# A nanobody against a FeoA-like protein

The target was a ferrous iron transporter FeoA-like domain-containing protein from Bacillota.

Target sequence: MDKISLASLKSNEYGRVKEIFGGCKAKKRLYELGLYKNACVKVEKNDFGPLILNLSGNKLALGRGLASHVIVER

Starting nanobody, numbered sequentially along the chain: QVQLQESGGGLVQPGGSLRLSCAASGFTVSNALMSWVRQAPGEGREWVSTIVDKKGKTYYADSVKGRFTIARDNVKNTLYLLMDSLKSDDTAVYYCARFEDDEDGKEYWGQGTQVTVSS

Here is the predicted structure of the unmutated complex.
């Protein structure tokens, strides 16, 4: 299994959340968005701007800074 | 004011070694979420390595695992990337980054240091 920062996962790649870093503020925001340990995420778009993610069929935008708090397995 | 300054880049032959430094000011590296990220010409930024929390847990991209080591010196307030067994594919500008614990994950980046691996 291959660990990678969520911020570096490419378009159309899948990852399963393994680690979430940061203190209360960053973690609370990520949890509110549905990014929790073992959540399955697809990256729809990862260019110069925010990542566009798909979580269980729901699309959301995530800033690269918060995405850098998340390690996934692909 | 948070500032990051990378240094230590240069020209090396394949198989060579380099140590990159990132001198930090405006925060202490000991508790910070920090990463090395690189960008080859004409390409997007590629995550290389992350060090987290006070215990210094580390993570590496598969492309550098076993060859690169991320470390920090809390006395000098400096982040390092120790690079061994360098390959031409490692040629890039290497950036040091810090990510805050806030709702936006505020980012701070250095200006980068060039690493060129060429025979």
């Amino acid at each position: 299994m291959d660990k990678i920062s969520l911020a570096s996962l490419k378009s159309n790649e899948y990852g399963r959340v393994k680690e979430i870093f940061g203190g209360c503020k960053a973690k609370k925001r990520l949890y509110e968005l549905g990014l929790y340990k073992n959540a399955c995420v697809k990256v729809e778009k990862n260019d110069f701007g925010p990542l566009i993610l798909n979580l269980s069929g729901n699309k959301l935008a995530l800033g690269r800074g918060l995405a850098s708090h998340v390690i996934v397995e692909r | 004011q948070v500032q990051l300054q990378e240094s230590g880049g240069g020209l090396v032959q394949p198989g060579g070694s380099l140590r990159l430094s990132c001198a930090a000011s405006g925060f202490t590296v000991s508790n910070a979420l920090m990463s090395w990220v690189r960008q080859a010409p004409g390409e997007g930024r590629e995550w290389v390595s992350t060090i987290v929390d006070k215990k210094g847990k580390t993570y590496y991209a598969d492309s550098v695992k076993g060859r690169f080591t991320i470390a920090r010196d809390n006395v000098k307030n400096t982040l390092y990337l120790l690079m061994d067994s360098l390959k031409s594919d490692d040629t890039a500008v290497y950036y040091c980054a810090r990510f805050e614990d806030d709702e936006d994950g505020k980012e701070y980046w250095g200006q980068g240091t060039q690493v060129t691996v060429s025979s």

All structures and outcomes here were computed rather than measured, and real binding may differ.

## CDR2 and the CDR3 loop

In round 1, once Lys54Ser was made, predicted binding stayed level with the template (the best design so far, here the starting nanobody). Neither side chain at this CDR2 position held a lasting contact with the target. The change was not kept.

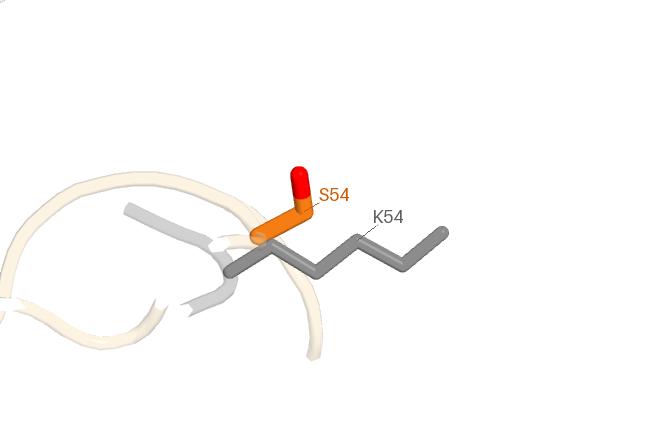
Lys54Ser, with the old side chain gray and the new one orange; target residues, blue in close-ups, were too distant to draw here. Here and below, any dashes link polar atoms that lie close in one sampled model; the text goes by what most predictions agree on, which may be fewer bonds.

Round 2 combined Val52Ile, Gly105Trp and Glu107Gln, and predicted affinity went sharply down. In the template, CDR2 Val52 rested on target Phe21, while in CDR3 Glu107 lay against target Gly65 and Gly105 grazed the same helix. The variant could not be placed reliably. Tryptophan may have crowded the helix, but its effect was not isolated.

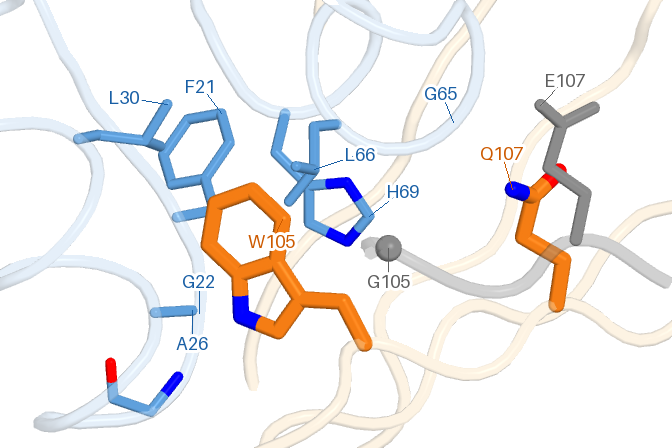
Gly105Trp and Glu107Gln, with target residues including Gly65, Leu66 and His69.

In round 3, the binder with Glu103His was predicted to be comparable to the template. The CDR3 glutamate had only brushed target Lys25, Arg29 and Leu66, whereas histidine lay against Arg29 and hydrogen-bonded to it. Binder Asp101 also gained contacts with target Cys24 and Lys25. These additions brought no clear benefit, and the change was set aside.

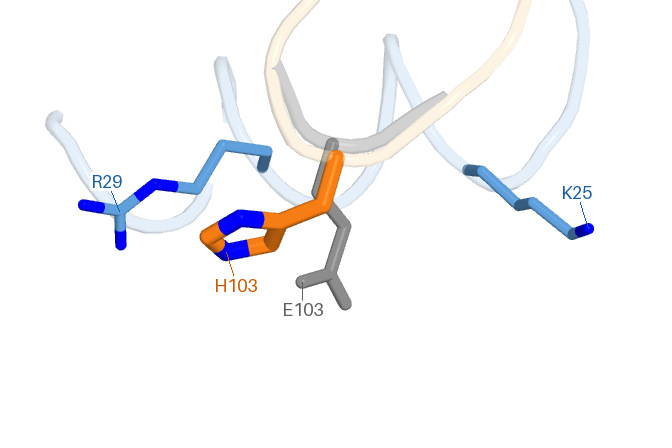
Glu103His beside target Lys25 and Arg29.

Carrying Asp101Pro, the round 4 binder was expected to be far weaker than the template. The CDR3 aspartate had hydrogen-bonded to the backbone of target Gly23, Lys25 and Ala26 at the start of a helix, where exposed amide groups typically welcome a carboxylate. Proline's side chain cannot accept such bonds, which probably explains why no dependable binding mode emerged.

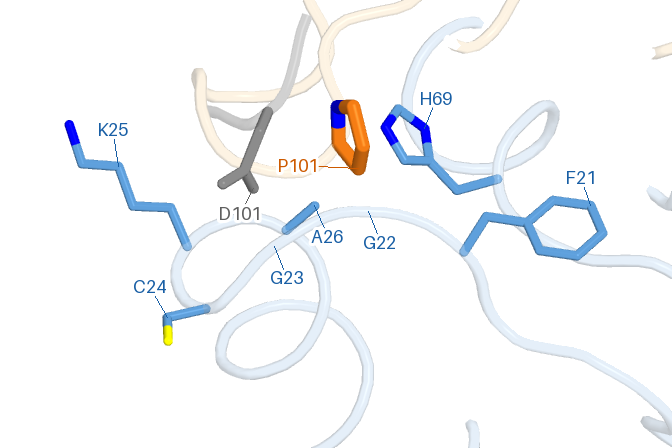
Asp101Pro laid onto the template's pose, with target Phe21 through Ala26 and His69.

## CDR1, CDR3 and the target's helices

Under Leu33Gln, Glu100Gln and Asp104Ile in round 5, modelled binding was severely impaired. CDR1 Leu33 had sat against target Phe21 and His69. In CDR3, Glu100 had bonded through its backbone to target His69, and Asp104 had skimmed target Gly65 and Leu66. The variant's placement was uncertain. A polar glutamine may suit the aromatic patch poorly, though any of the changes could have contributed.

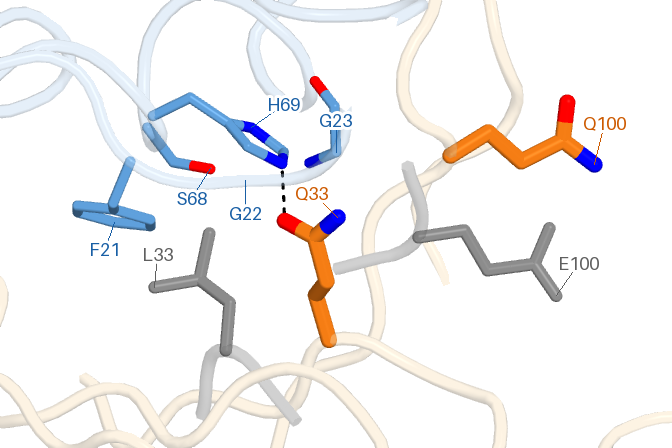
Leu33Gln and Glu100Gln near target Phe21, Ser68 and His69.

In round 6, Lys57Arg, Asp102Val and Asp104Asn together seemed to hurt predicted binding badly. CDR2 Lys57 had no stable partner, and the CDR3 aspartates had only lightly touched the target helices around Lys25 and Leu66. Such sparse contacts did not explain why the variant lacked a reliable pose.

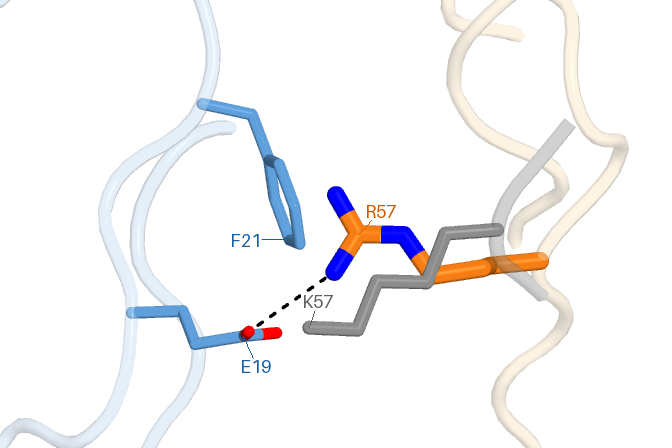
Lys57Arg with target Glu19 and Phe21.

Once Phe99Asp was introduced in round 7, binding was expected to fall far below the template's. The CDR3 ring had rested on target Gly65 and Ser68, and no convincing complex formed without it. Aspartate probably covered that helix surface poorly and added a charge that is costly to bury.

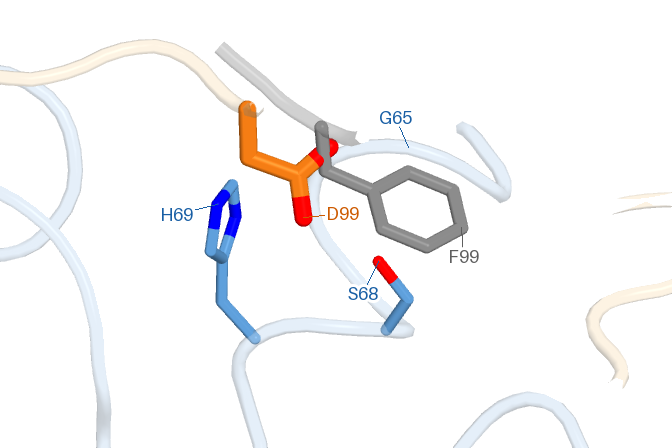
Phe99Asp with target Gly65, Ser68 and His69.

Round 8 tried Asp101Glu, and computed affinity dropped steeply. The charge was retained, yet the binder had no well-defined position on the target. The bonds to the backbone of target Gly23, Lys25 and Ala26 therefore seemed to depend on aspartate's exact reach, which glutamate exceeds by a methylene group.

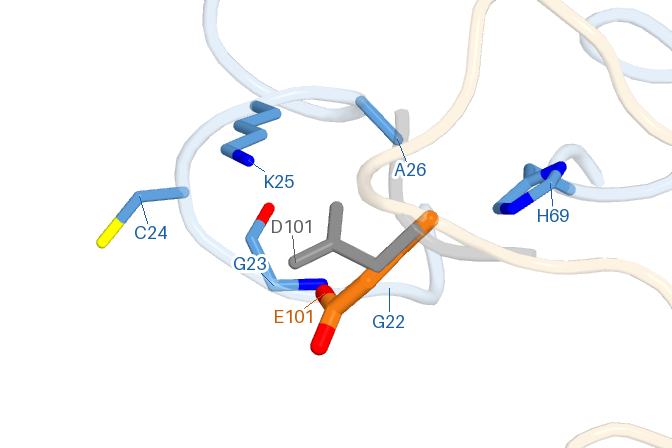
Asp101Glu laid onto the template's pose, with target Gly22 through Ala26 and His69.

In round 9, the binder with Leu33Tyr, Glu103Asp and Lys106Asp was a much weaker predicted hit than the template. Of the original residues, only Leu33 had been firmly engaged, against target Phe21 and His69. The variant could not be positioned with confidence. Tyrosine may have been too bulky, although the two CDR3 changes could not be ruled out.

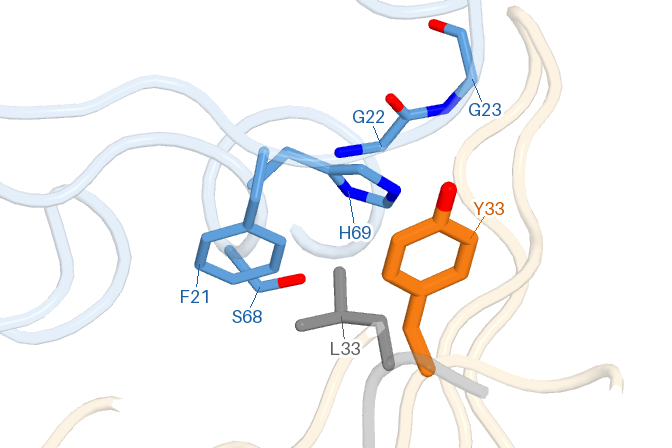
Leu33Tyr near target Phe21, Ser68 and His69.

## Around target Phe21 and Arg29

Carrying Thr50Val, Val52Pro and Glu103His, the round 10 binder was predicted to be far stronger than the template. In CDR2, Val50 kept threonine's contact with target Phe21 and added Ile71, while Pro52 stayed on Phe21. His103 again engaged target Arg29. Binder Asp53 now met target Gly22, and binder Tyr59 reached target Lys3 and hydrogen-bonded to Glu19.

Valine plausibly suited the hydrophobic patch better, and proline may have steadied the loop. Since Glu103His alone had been neutral, the gain probably needed at least one CDR2 change, but their shares were not separated. All three were carried into the new template.

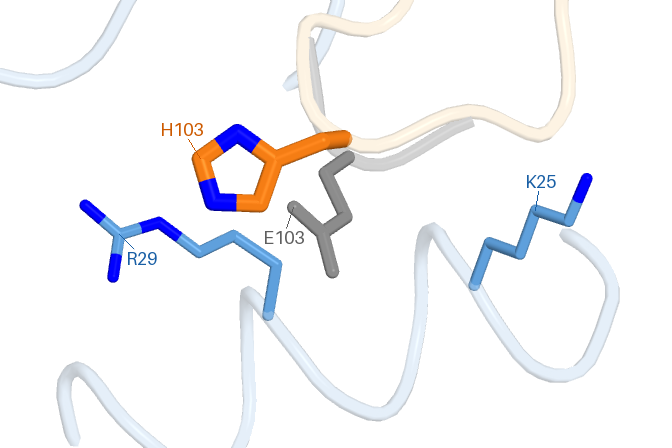
Glu103His with target Lys25 and Arg29.

Under Gly105Gln in round 11, predicted binding was impaired. Glycine had grazed target Gly65, Leu66 and His69, but glutamine brushed only Leu66. The binder shifted, taking its Leu33 off target Phe21 and its framework Trp47 off target Ile4 and Ser5. New contacts, including a salt bridge from binder Glu46 to target Lys10, apparently did not compensate. The loop may need glycine's small size or flexibility.

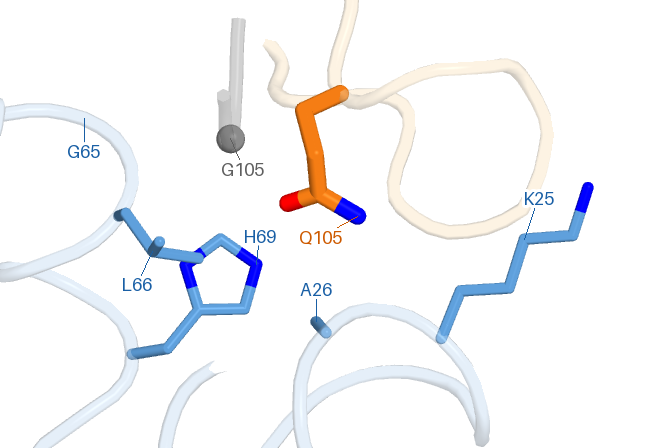
Gly105Gln near target Gly65, Leu66 and His69.

In round 12, Leu33Val seemed to hurt modelled binding. Valine still touched target Phe21 and His69, but the binder moved, and its Trp47 traded target Ile4, Ser5 and Ile71 for Ala7 and Ser8. Leucine's extra length may have helped seat the whole binding face.

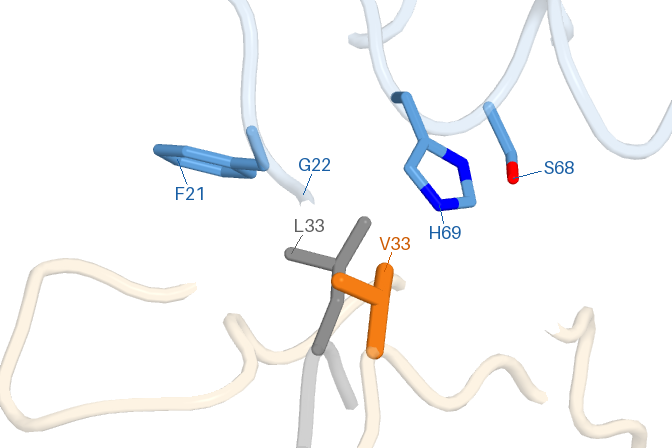
Leu33Val with target Phe21, Gly22, Ser68 and His69.

## The CDR3 rim

Once Lys106Thr was made in round 13, binding was expected to increase over the template. Neither residue contacted the target consistently, so the contacts offered no explanation. The change joined the template.

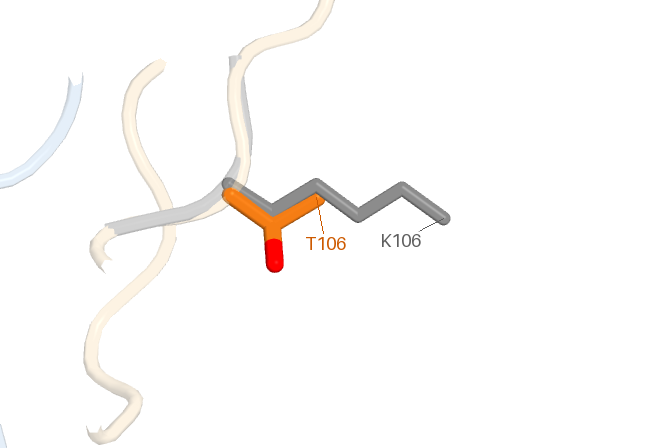
Lys106Thr, with no target residue near enough to draw.

Round 14 tried Asp104Thr, and predicted affinity went far down. Both residues only skimmed target Gly65 and Leu66, but neighbouring binder His103 lost its hydrogen bond and packing with target Arg29. Aspartate may have acted indirectly, by shaping the loop that presents the histidine.

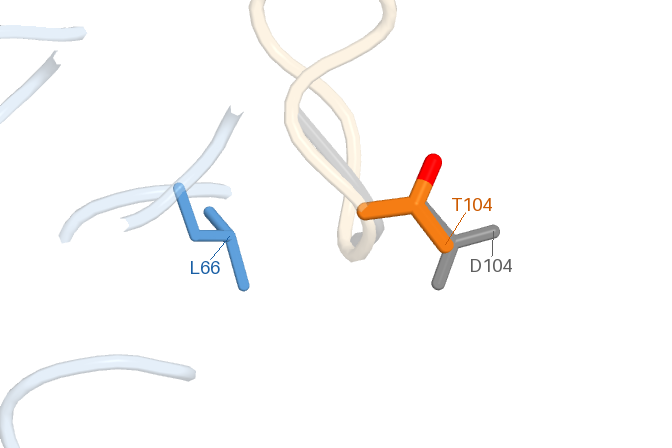
Asp104Thr beside target Leu66.

In round 15, the binder with Asp53Tyr, Glu100Tyr and Gly105Ser was a far weaker hit than the template in the prediction. Asp53 had hydrogen-bonded to the backbone of target Gly22, Glu100's backbone had bonded to target His69, and Gly105 had lain close by. No trustworthy pose remained. Two large rings may have been hard to accommodate, but no single cause was isolated.

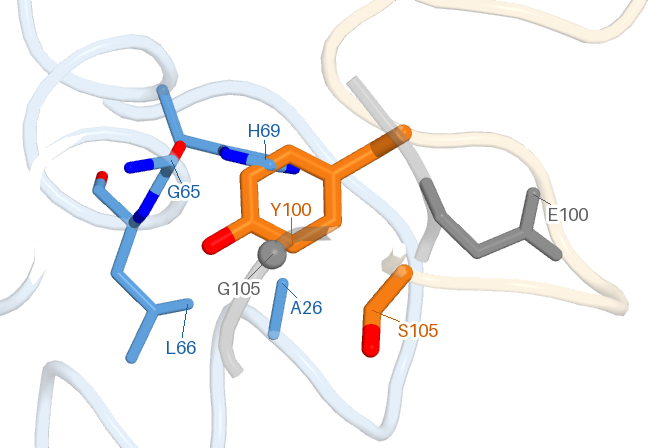
Glu100Tyr and Gly105Ser laid onto the template's pose, with target Ala26, Gly65, Leu66 and His69.

## The target's glycine loop and strands

Carrying Asp101Tyr, Asp102Gln and Gly105Met, the round 16 binder was expected to be much weaker than the template. Tyr101 lay against target Gly22 and His69 without aspartate's hydrogen bonds, Gln102 grazed target Gly23, and Met105 settled on target Lys25, Ala26 and Leu66. The pose moved, and binder Trp47 left the target's strands. The new packing seemed a poor substitute for what was lost.

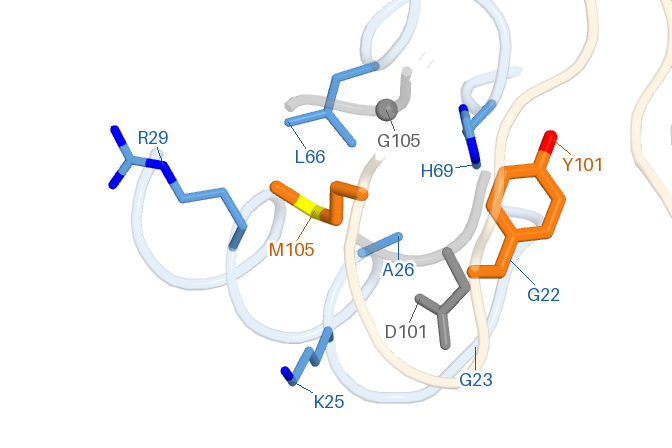
Asp101Tyr and Gly105Met near target Gly22, Lys25, Ala26, Leu66 and His69.

Under Tyr59Phe, Asp101Ala and Glu107Asp in round 17, computed binding was greatly impaired. All three original residues had made hydrogen bonds: Tyr59 to target Glu19, Asp101 to the target backbone around Lys25, and Glu107 to the backbone of target Gly65. The changes removed or pulled back those polar groups, which may be why the binder could not be placed reliably.

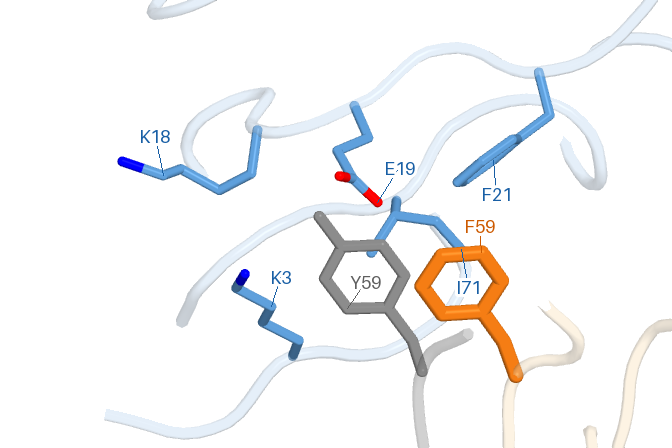
Tyr59Phe with target Lys3, Lys18, Glu19, Phe21 and Ile71.

In round 18, Leu33Ser seemed to hurt predicted binding severely. Serine kept contact with target His69 but lost Phe21, and the binder slid, pulling its Trp47 off target Ile4, Ser5 and Ile71. The larger loss than with valine suggested that hydrophobicity mattered here as well as length.

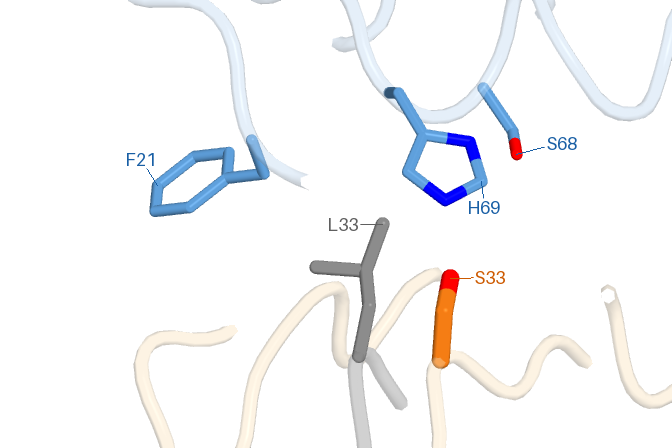
Leu33Ser with target Phe21, Ser68 and His69.

## The whole interface

The best design came from round 13 and carried Thr50Val, Val52Pro, Glu103His and Lys106Thr. It was predicted to bind far better than the starting nanobody, with moderate confidence in its interface.

Final sequence: QVQLQESGGGLVQPGGSLRLSCAASGFTVSNALMSWVRQAPGEGREWVSVIPDKKGKTYYADSVKGRFTIARDNVKNTLYLLMDSLKSDDTAVYYCARFEDDHDGTEYWGQGTQVTVSS

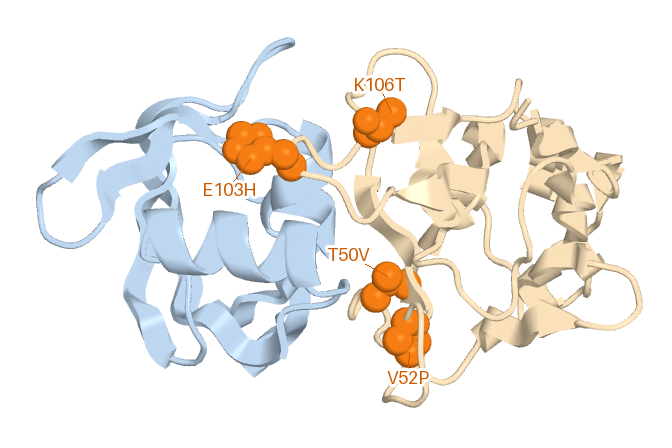
The final complex, with the target pale blue, the binder pale orange and the side chains that differ from the start as orange spheres.

The predictions favored hydrophobic cover for target Phe21 and Ile71, supplied by binder Leu33, Trp47, Val50, Pro52 and Tyr59, along with Phe99 against target Ser68. They also favored a short carboxylate, Asp101, facing the backbone of target Gly23, Lys25 and Ala26. Further hydrogen bonds ran from binder Asp53, Tyr59, His103, Glu107 and the Glu100 backbone to target Gly22, Glu19, Arg29, Gly65 and His69, respectively.

Despite little or no direct contact, binder Asp104, Gly105 and Thr106 were preferred over the alternatives tried alone. The predictions argued against shortening Leu33, placing aspartate at binder position 99, or replacing Asp101, even with glutamate.